The target was a DOMON domain-containing protein from a Myxococcales bacterium, and the sequence modelled may be only one domain of it. Every structure and every binding outcome described here was computed by a model; none was measured.

Target sequence: MQCTTLFVVAMLVASGGCHRGETPVATRDGRATDDPVARTRPADAASPVPEATNLMNATLDWTITRGADSLHVEYALHNGSARTIWVVDEMLVWAQGGLARASKAMIVRNGAAADVASLFRGNLDIPSHDDHPNPSPGMRPVAAGASITGAADIPLPLTAWHPYHPEKMEPLRPGLRRAELEIQVLDSQGTEDRDWEYVTLADGSRVATPYYRVLATRAVVVHGPIEDLP

Starting binder sequence: MTHKFPMMYKGHTYRRIVVRLGDIVYIFIFDLDAPGDHDIPDELYIVPVSDLPKDPEELPGGFVKVKLKSGAIVFIPKVYYEELLK

Backbone model:
């Protein structure tokens, strides 16, 4: 039984050169990776001038309307930059049949201002030493000068929510009267083939997923205008 | 059967490859944020199917928490874990 185990390992990972160049992993290029810890900003560090991401010219327009049991959000993100950007708005969940898009999902949290809720798509780190994982979010490319659209339905009554760590969310403050849509994006400059990979969904389609270090060090948040909660 | 999936855990993206060959399950774990080429798994577990817990703790996001006899804890999508036990 141990011989079979070693054979499977050698076939899958090409260790010792047995299957050099035949490993199907899409994330390897032999270059030393950036140390995510070294590139992670401390929380509440000084507000430095942002680096290359300051050149990203993306705008976010959105509406929020009240239905019977939910708030309906629609948005358009325009890429005004000269480069492709990745929009990290594909929320993913493990469902029956495999990994799937949660096409209507959106994180709900307290916003920066006391009366504002934040409606968020992207990777939200919960500041805790959690001992369970979350899926990587998916991302969509948006060419220079192009736009994309998305939508979400947020259940009422409005409560703080996270698809993977709902128990870790700070309760919404009382007196929320406004909301702000926020969507995480990455500039394609500085995002190399080893910084992300495709994942196959249950329906056979593929979605690009970024690695944690590129989200932690290079992602920025695009803000829509603050709107009244309907 | 073979399942390959990325996940984020404690500030890293890991790739899991779970392979069942007969009554043996192989679990390969690669730290995609660590330096290097990721040609060799950072962790490998080799487990008889009969040793796998039948009622593992379910977690948000569709994962199960699998405690192996070695004491190691591995997270696997629930739908894939159910297939492993068949």
């Amino acid at each position: 039984m141990q011989c079979t185990t070693l054979f499977v390992v050698a076939m899958l990972v090409a260790s010792g050169g047995c299957h050099r160049g035949e490993t199907p992993v899409a994330t390897r290029d032999g270059r030393a990776t950036d140390d995510p810890v070294a590139r992670t900003r401390p929380a509440d560090a000084a507000s430095p001038v942002p680096e290359a991401t300051n050149l990203m010219n993306a705008t976010l327009d959105w509406t929020i309307t009240r239905g019977a049991d939910s708030l309906h959000v629609e948005y358009a993100l325009h890429n005004g930059s000269a480069r492709t950007i990745w929009v990290v708005d594909e929320m993913l969940v493990w469902a029956q049949g495999g990994l799937a898009r949660a096409s209507k999902a959106m994180i709900v949290r307290n916003g920066a201002a006391a009366d504002v809720a934040s409606l968020f798509r992207g990777n939200l780190d919960i500041p805790s030493h959690d001992d369970h994982p979350n899926p990587s979010p998916g991302m969509r490319p948006v060419a220079a000068g192009a736009s994309i659209t998305g939508a979400a339905d947020i259940p009422l009554p409005l409560t703080a929510w996270h698809p993977y760590h709902p128990e870790k969310m700070e309760p919404l403050r009382p007196g929320l009267r406004r909301a702000e849509l926020e969507i995480q994006v990455l500039d394609s400059q500085g995002t190399e083939d080893r910084d992300w990979e495709y994942v196959t969904l249950a329906d056979g389609s593929r979605v690009a997923t970024p690695y944690y270090r590129v989200l932690a060090t290079r992602a920025v948040v695009v803000h829509g205008p603050i709107e009244d909660l309907p | 059967m073979t399942h390959k999936f990325p996940m984020m855990y404690k500030g890293h993206t890991y790739r899991r490859i779970v392979v069942r060959l007969g009554d043996i399950v192989y679990i390969f774990i690669f730290d995609l944020d660590a330096p290097g080429d990721h040609d060799i798994p950072d962790e490998l577990y080799i487990v008889p199917v009969s040793d796998l817990p039948k009622d593992p703790e379910e977690l948000p996001g569709g994962f199960v928490k699998v405690k192996l006899k070695s004491g190691a804890i591995v997270f696997i999508p629930k739908v894939y874990y159910e297939e492993l036990l068949k």

The starting design was an 86-residue minibinder, mostly β-strands with a helix near its C-terminus. Its first strand ran along the target loop from His132 to Pro137, with the backbone of binder Met8 hydrogen-bonded to that of target Asn134. Binder Phe5, Phe63, Pro77 and Tyr80 surrounded target Trp94, while Met7, Tyr9, Phe63 and Phe75 lay against target Pro133. Elsewhere, binder Arg15 and Asp33 formed salt bridges with target Glu197 and Arg213, Thr13 and Leu32 met Tyr211, and Phe28 reached Val8, Val9 and Leu12 in a target helix. In what follows, "the parent" is the best design so far, and each round started from it.

The R16V substitution, in strand 2, was predicted to enhance affinity for the target, and it was carried forward. Neither the arginine nor the valine held a steady contact with the target. The complex shifted slightly and binder Met8 lost its contact with target Leu215, so the contacts do not explain the gain.

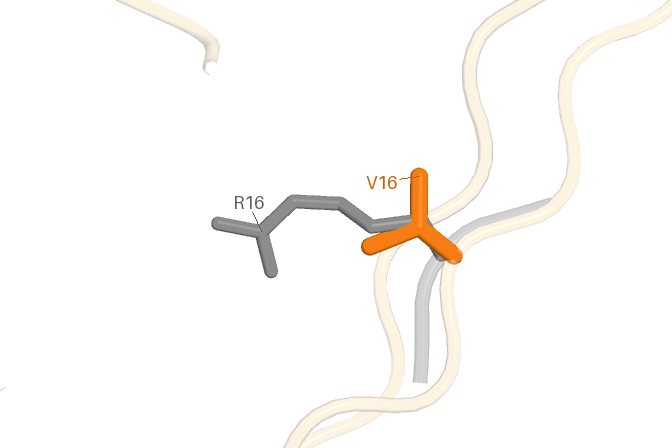
Close-up of R16V, with the old side chain in gray and the new one in orange; target residues would be blue, but none is close enough to be drawn. Each close-up shows one of several predicted models, with close polar atoms joined by dashes; the text counts only contacts that most of the models share.

Carrying E43T, the binder was, in relation to the parent, predicted to be unchanged in binding, and the parent was kept. Position 43 lies in strand 4, where neither glutamate nor threonine held a steady target contact. Removing a negative charge here probably mattered little because nothing on the target depended on it.

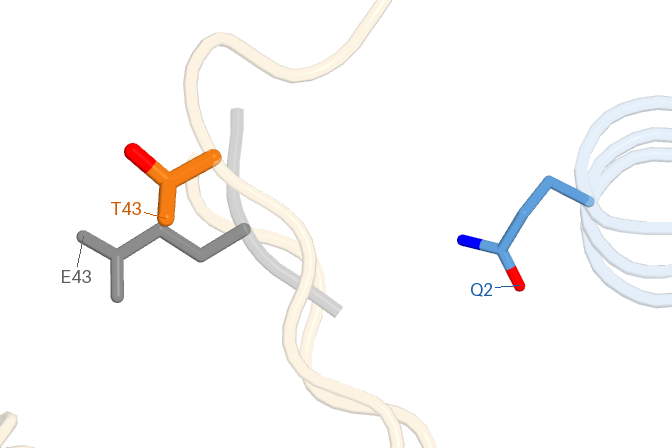
Close-up of E43T, with target residue Gln2 drawn.

Introduced into strand 1 of the binder, K4T gave a predicted affinity that was conserved, and the substitution was not adopted. Lys4 had only grazed target Glu197 and Tyr198, and Thr4 made no steady contact. The lysine's positive charge, though near an acidic residue, was probably too loosely placed to contribute much.

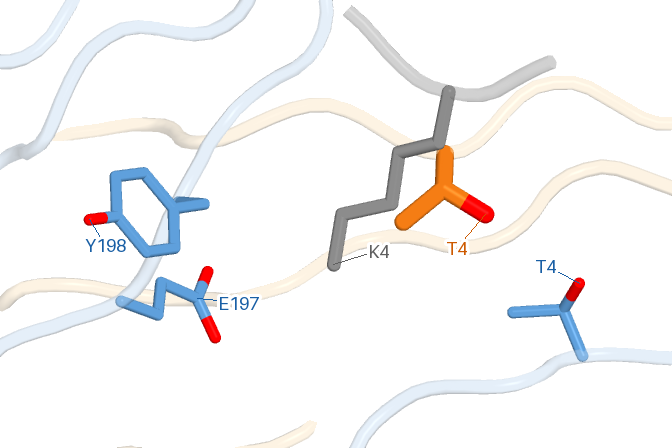
Close-up of K4T beside target residues Thr4, Glu197 and Tyr198.

The predicted interface of G62I against the target was likely worse than that of the parent, which therefore stood. Gly62, in strand 5, had only brushed target Trp94, whereas Ile62 lay against both Trp94 and Ala95. Binder Met8 and Pro41 also gained contacts, with target Leu215 and Val13, but neighbouring Phe63 lost its contact with Asn134. The added bulk may have disturbed a close fit that glycine allowed, which extra contacts did not repay.

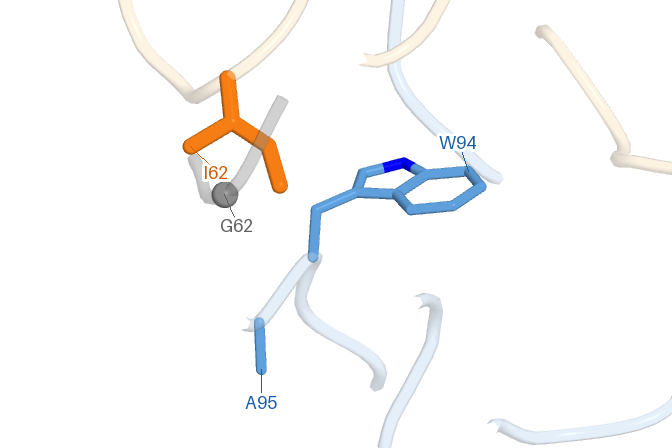
Close-up of G62I against target residues Trp94 and Ala95.

Should the binder carry S70H, its affinity for the target was predicted to hold steady, so the parent was unchanged. Position 70 sits in a loop, and neither serine nor the larger, aromatic histidine made a steady contact with the target. The site is probably too far from the main interface for side-chain size to count.

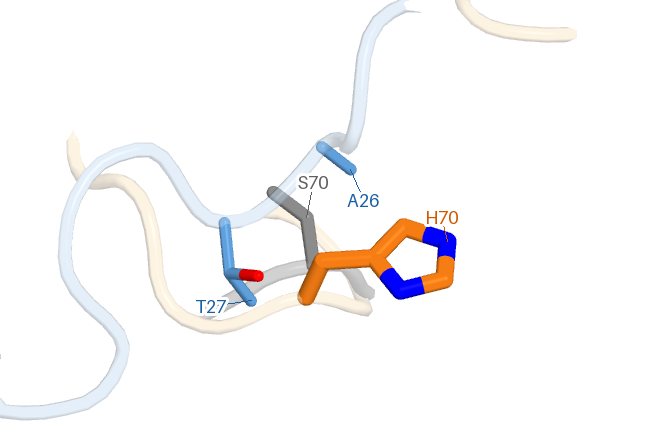
Close-up of S70H, with the old binder laid onto the new pose and target residues Ala26 and Thr27 drawn.

The model's prediction was that P6L strengthened the interface with the target, and the leucine became part of the parent. In strand 1, Pro6 had rested on target Leu99 and Val199. Leu6 kept Val199, gave up Leu99, and reached Glu197 and Thr209. A longer, flexible hydrophobic side chain probably filled this patch better than the compact proline ring.

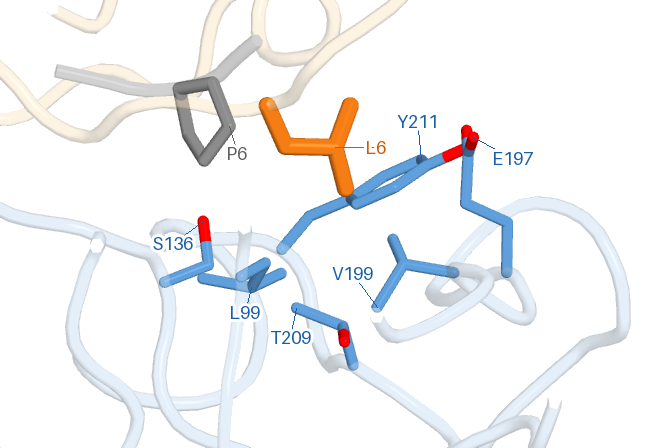
Close-up of P6L among target residues Leu99, Ser136, Glu197, Val199, Thr209 and Tyr211.

The combined L6F, M8R, Y9H and F28H substitution was predicted to reduce affinity for the target by a large margin, and all four changes were dropped. Phe6 kept Glu197 and Val199 but lost Thr209. Arg8 formed a salt bridge with target Asp125 and a hydrogen bond with Asn123, and its backbone stayed paired with Asn134, yet it no longer touched Pro137. His9 kept Pro133 but lost His132, and position 28, in strand 3, had no steady contact before or after. The new polar bonds perhaps did not offset the hydrophobic and aromatic surface given up, though no single change can be blamed.

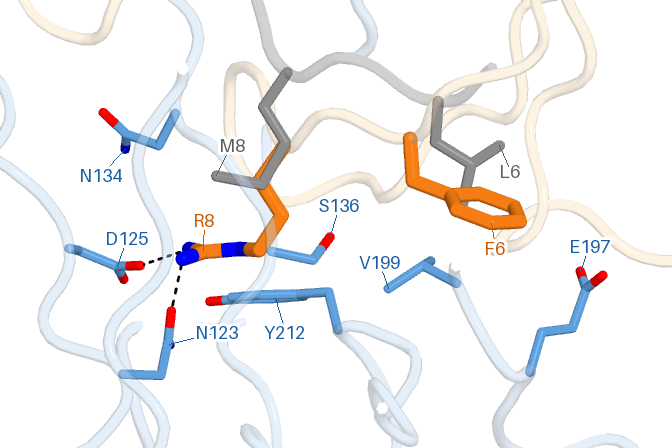
Close-up of M8R and L6F, with target residues Asn123, Asp125, Asn134, Ser136, Glu197, Val199 and Tyr212 drawn.

Carrying G11K, L21E, L59Y and E83K together, the binder was, in relation to the parent, predicted to be improved in binding, and all four were carried forward. Gly11, in the loop after strand 1, had just touched target Tyr212; Lys11 lay firmly against it. Glu21, in strand 2, made slight contact with Thr5 where Leu21 had none. Tyr59 kept the leucine's contact with His132, and position 83, in the helix, stayed clear of the target. Nearby, Pro60 exchanged His132 for Pro166, and the backbone of Gly61 bonded to that of Trp94. The longer side chain at position 11 may have helped, but the four effects were not separated.

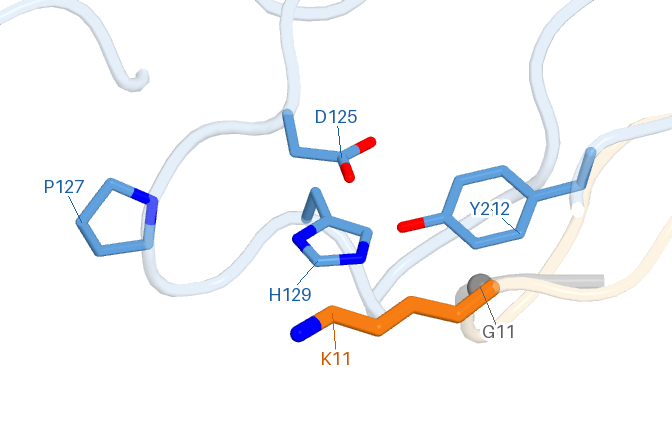
Close-up of G11K, with target residues Asp125, Pro127, His129 and Tyr212 drawn.

Introduced into strand 2 of the binder, R15H gave a predicted affinity that was conserved, and the parent kept its arginine. Arg15 had made a salt bridge with target Glu197 and a side-chain hydrogen bond to the backbone of Gly16. His15 made no steady contact, and binder Lys10 also lost its contact with Asp130. The contacts do not explain why these losses carried no predicted cost.

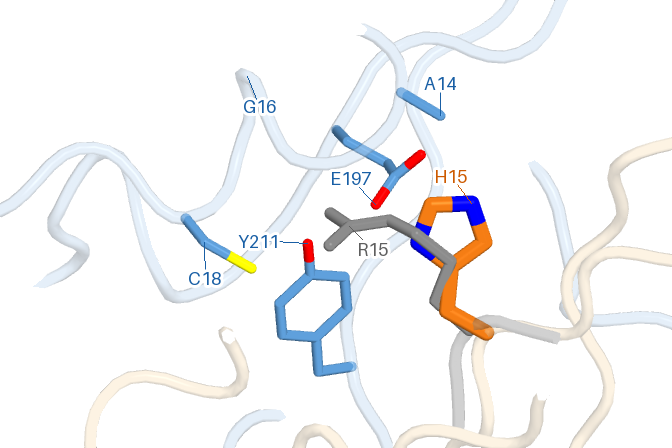
Close-up of R15H near target residues Ala14, Gly16, Cys18, Glu197 and Tyr211.

The predicted interface of L32F against the target was likely worse than that of the parent, and leucine was retained. Position 32 is in the loop after strand 3. Both side chains lay against target Tyr211, and the backbone of Phe32 even gained a hydrogen bond to Arg213. The contacts alone do not account for the loss; the bulkier ring may simply have fitted less well.

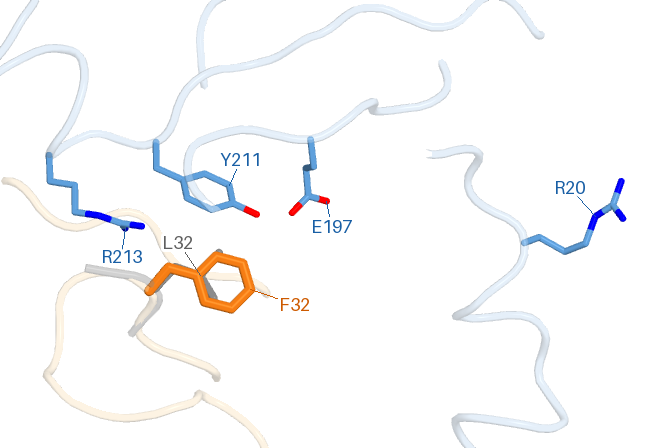
Close-up of L32F, with target residues Arg20, Glu197, Tyr211 and Arg213 drawn.

Should the binder carry F63N, its affinity for the target was predicted to fall, and the change was set aside. In strand 5, Phe63 had covered Trp94, Pro133, Asn134 and Pro135 of the target. Asn63 replaced all of that with one side-chain hydrogen bond to the backbone of Pro133. Nearby, Pro60 lost Tyr164 and Gly61 lost its backbone bond with Trp94. A small polar side chain probably could not replace a broad aromatic one on this largely hydrophobic surface.

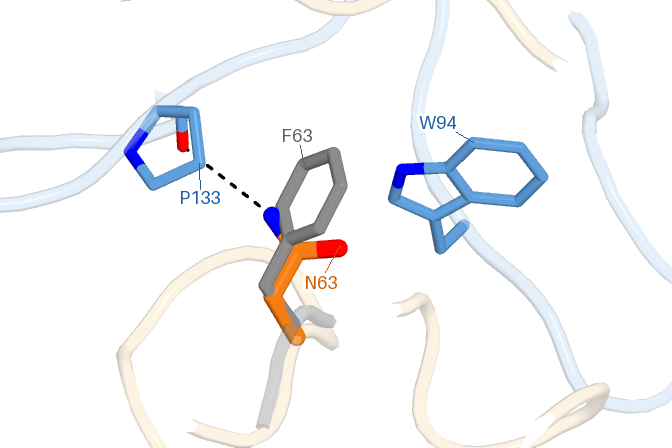
Close-up of F63N, with the old binder laid onto the new pose and target residues Trp94 and Pro133 drawn.

The model's prediction was that D37S left the interface with the target intact, and the parent was not altered. Asp37, in the loop between strands 3 and 4, had only skimmed target Gly17, and Ser37 made no steady contact. The lost negative charge had probably been doing little there.

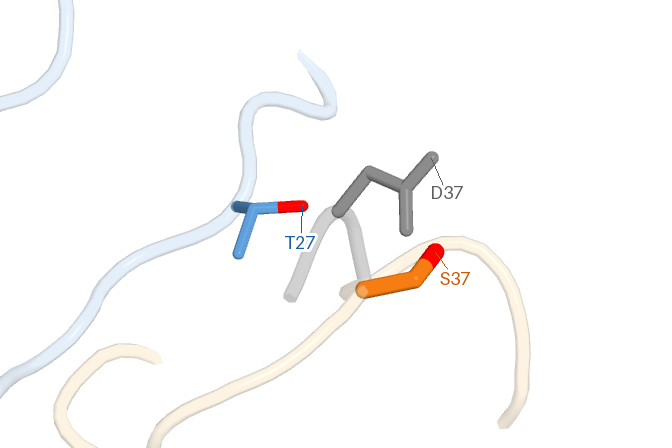
Close-up of D37S, with the old binder laid onto the new pose and target residue Thr27 drawn.

The D37E substitution, at the same loop position, was predicted to be neutral with respect to affinity for the target, and aspartate stayed. Glu37 kept the negative charge on a longer side chain but lost the faint touch on Gly17, while binder Asp33 gained a contact with Tyr212. Side-chain length at position 37 seemed to matter as little as charge.

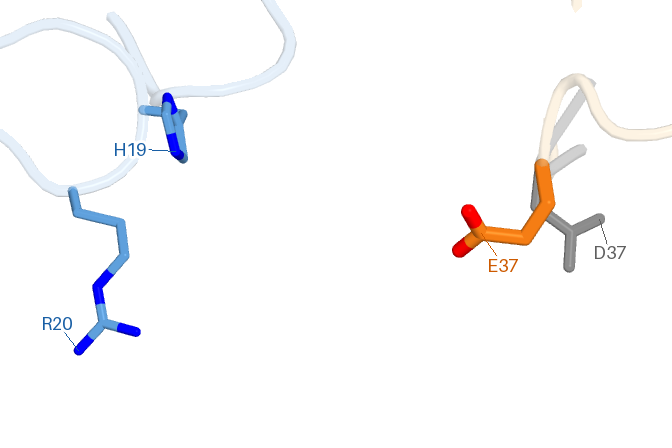
Close-up of D37E, with target residues His19 and Arg20 drawn.

Carrying D33F, P35D, G36A and F75M together, the binder was, in relation to the parent, predicted to be impaired in binding, and none of the four was kept. Phe33 retained a backbone hydrogen bond to target Arg213 but lost the aspartate's salt bridge and side-chain contacts with it. Asp35 came only loosely near Arg31, Arg194 and Arg213, and residue 36 stayed out of contact. Met75, in strand 6, held Pro133 but not His132. Met8 lost Pro137 and Leu215, and Lys10 lost Asp130, although Lys4 gained a salt bridge with Glu197. Loss of the charge pairing at Arg213 is a plausible contributor, but the shares cannot be separated.

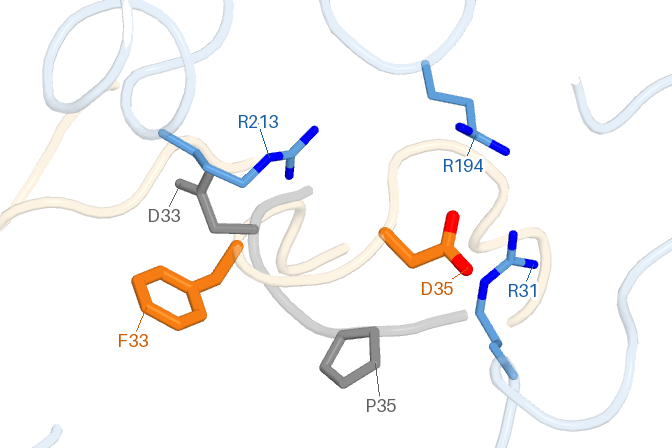
Close-up of D33F and P35D, with the old binder laid onto the new pose and target residues Arg31, Arg194 and Arg213 drawn.

Introduced into the loop before strand 4, H38D gave a predicted affinity that was conserved, and the parent kept histidine. His38 had touched target Gly17 only lightly, and Asp38 made no steady contact. Swapping an aromatic ring for a negative charge probably had little effect because the side chain was scarcely engaged.

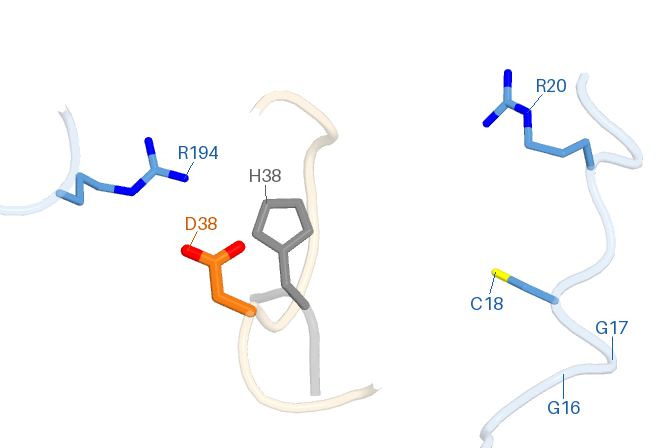
Close-up of H38D, with target residues Gly16, Gly17, Cys18, Arg20 and Arg194 drawn.

The predicted interface of F5M, Y9W, T13Q and G61I combined was likely far worse than that of the parent, and all four were rejected. The binder also settled into a different pose. Met5 still met Trp94, Trp9 added Met11 to His132 and Pro133, and Gln13 kept the threonine's contacts while adding a hydrogen bond with Ser136. Ile61 reached His132 and Tyr164, but the backbone bond between Gly61 and Trp94 was gone. Larger side chains at several positions may have upset the fit, though which of them mattered is unknown.

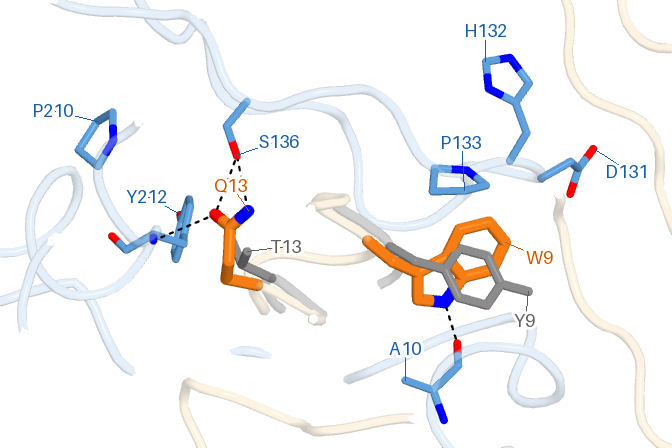
Close-up of Y9W and T13Q, with the old binder laid onto the new pose and target residues Ala10, Asp131, His132, Pro133, Ser136, Pro210 and Tyr212 drawn.

Should the binder carry D39L, its affinity for the target was predicted to hold steady, and the substitution was not taken up. Asp39, in the same loop, had lightly met target Val13 and Gly17, whereas Leu39 held neither steadily. The exchange of charge for hydrophobic bulk probably went unnoticed because the contact was weak from the outset.

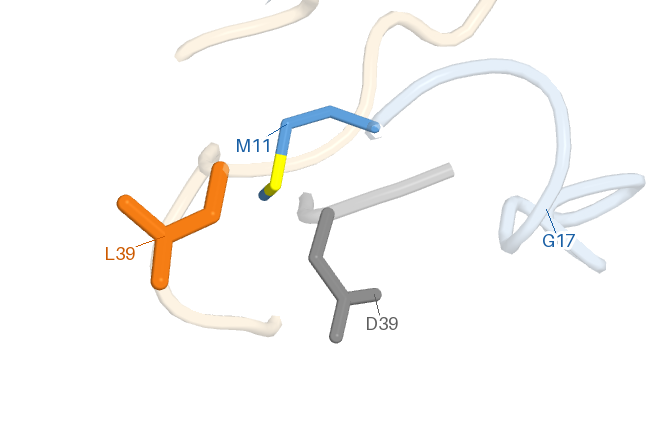
Close-up of D39L, with target residues Met11 and Gly17 drawn.

The model's prediction was that I17L, D39G, P60E and Y80H together weakened the interface with the target, so the parent stood. Leu17 and Gly39 lost only faint contacts with the target helix. His80, in the binder's helix, still lay against Trp94. Glu60 gave up the proline's contacts with Tyr164 and Pro166 and sat close to target Glu167. Repulsion between those like charges may have contributed, but the round did not isolate it.

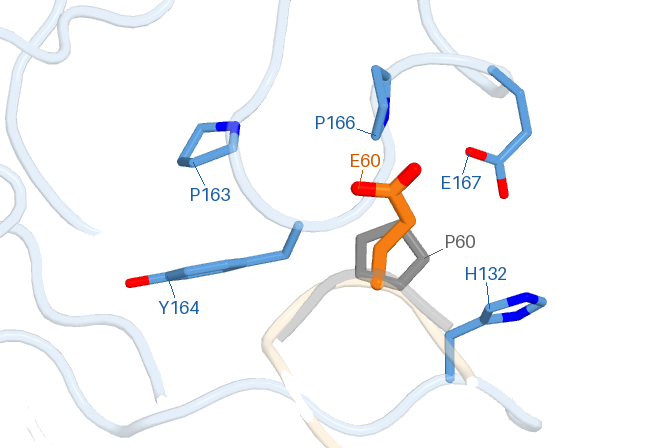
Close-up of P60E, with target residues His132, Pro163, Tyr164, Pro166 and Glu167 drawn.

The best design therefore carried R16V, P6L, G11K, L21E, L59Y and E83K, and was predicted to bind far better than the starting design.

Best binder sequence: MTHKFLMMYKKHTYRVIVVREGDIVYIFIFDLDAPGDHDIPDELYIVPVSDLPKDPEEYPGGFVKVKLKSGAIVFIPKVYYEKLLK

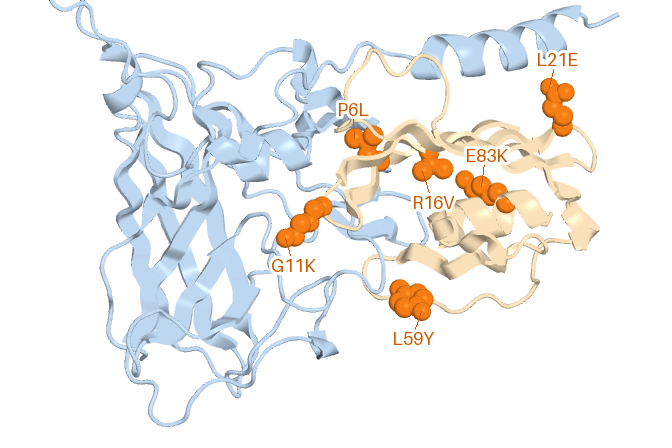
The whole complex, with the target in pale blue, the binder in pale orange, and the side chains changed by P6L, G11K, R16V, L21E, L59Y and E83K as orange spheres.

The predictions favored a binder that covers target Trp94 and the His132–Pro137 loop with hydrophobic and aromatic side chains. Phe63 had the clearest support, since asparagine alone was predicted to weaken binding. Phe5, Met7, Met8, Tyr9, Phe75, Pro77 and Tyr80 shared that surface, but their individual worth was not isolated. Position 6 favored leucine over proline beside Val199, position 32 favored leucine over phenylalanine against Tyr211, and position 62 favored glycine over isoleucine. More contact was thus not always better.

Asp33 suited target Arg213, and Lys11 suited Tyr212, although both inferences rest on combined changes. Arg15 paired with Glu197, yet its replacement by histidine carried no predicted cost. Positions 4, 37, 38, 39, 43 and 70 tolerated the single changes tried, so they offer freedom rather than binding strength. Valine at position 16 was favored without touching the target. The predictions advise against small polar side chains at position 63 and added bulk at positions 32 and 62, and, more tentatively, against an acidic residue near Glu167 or the loss of the acid facing Arg213.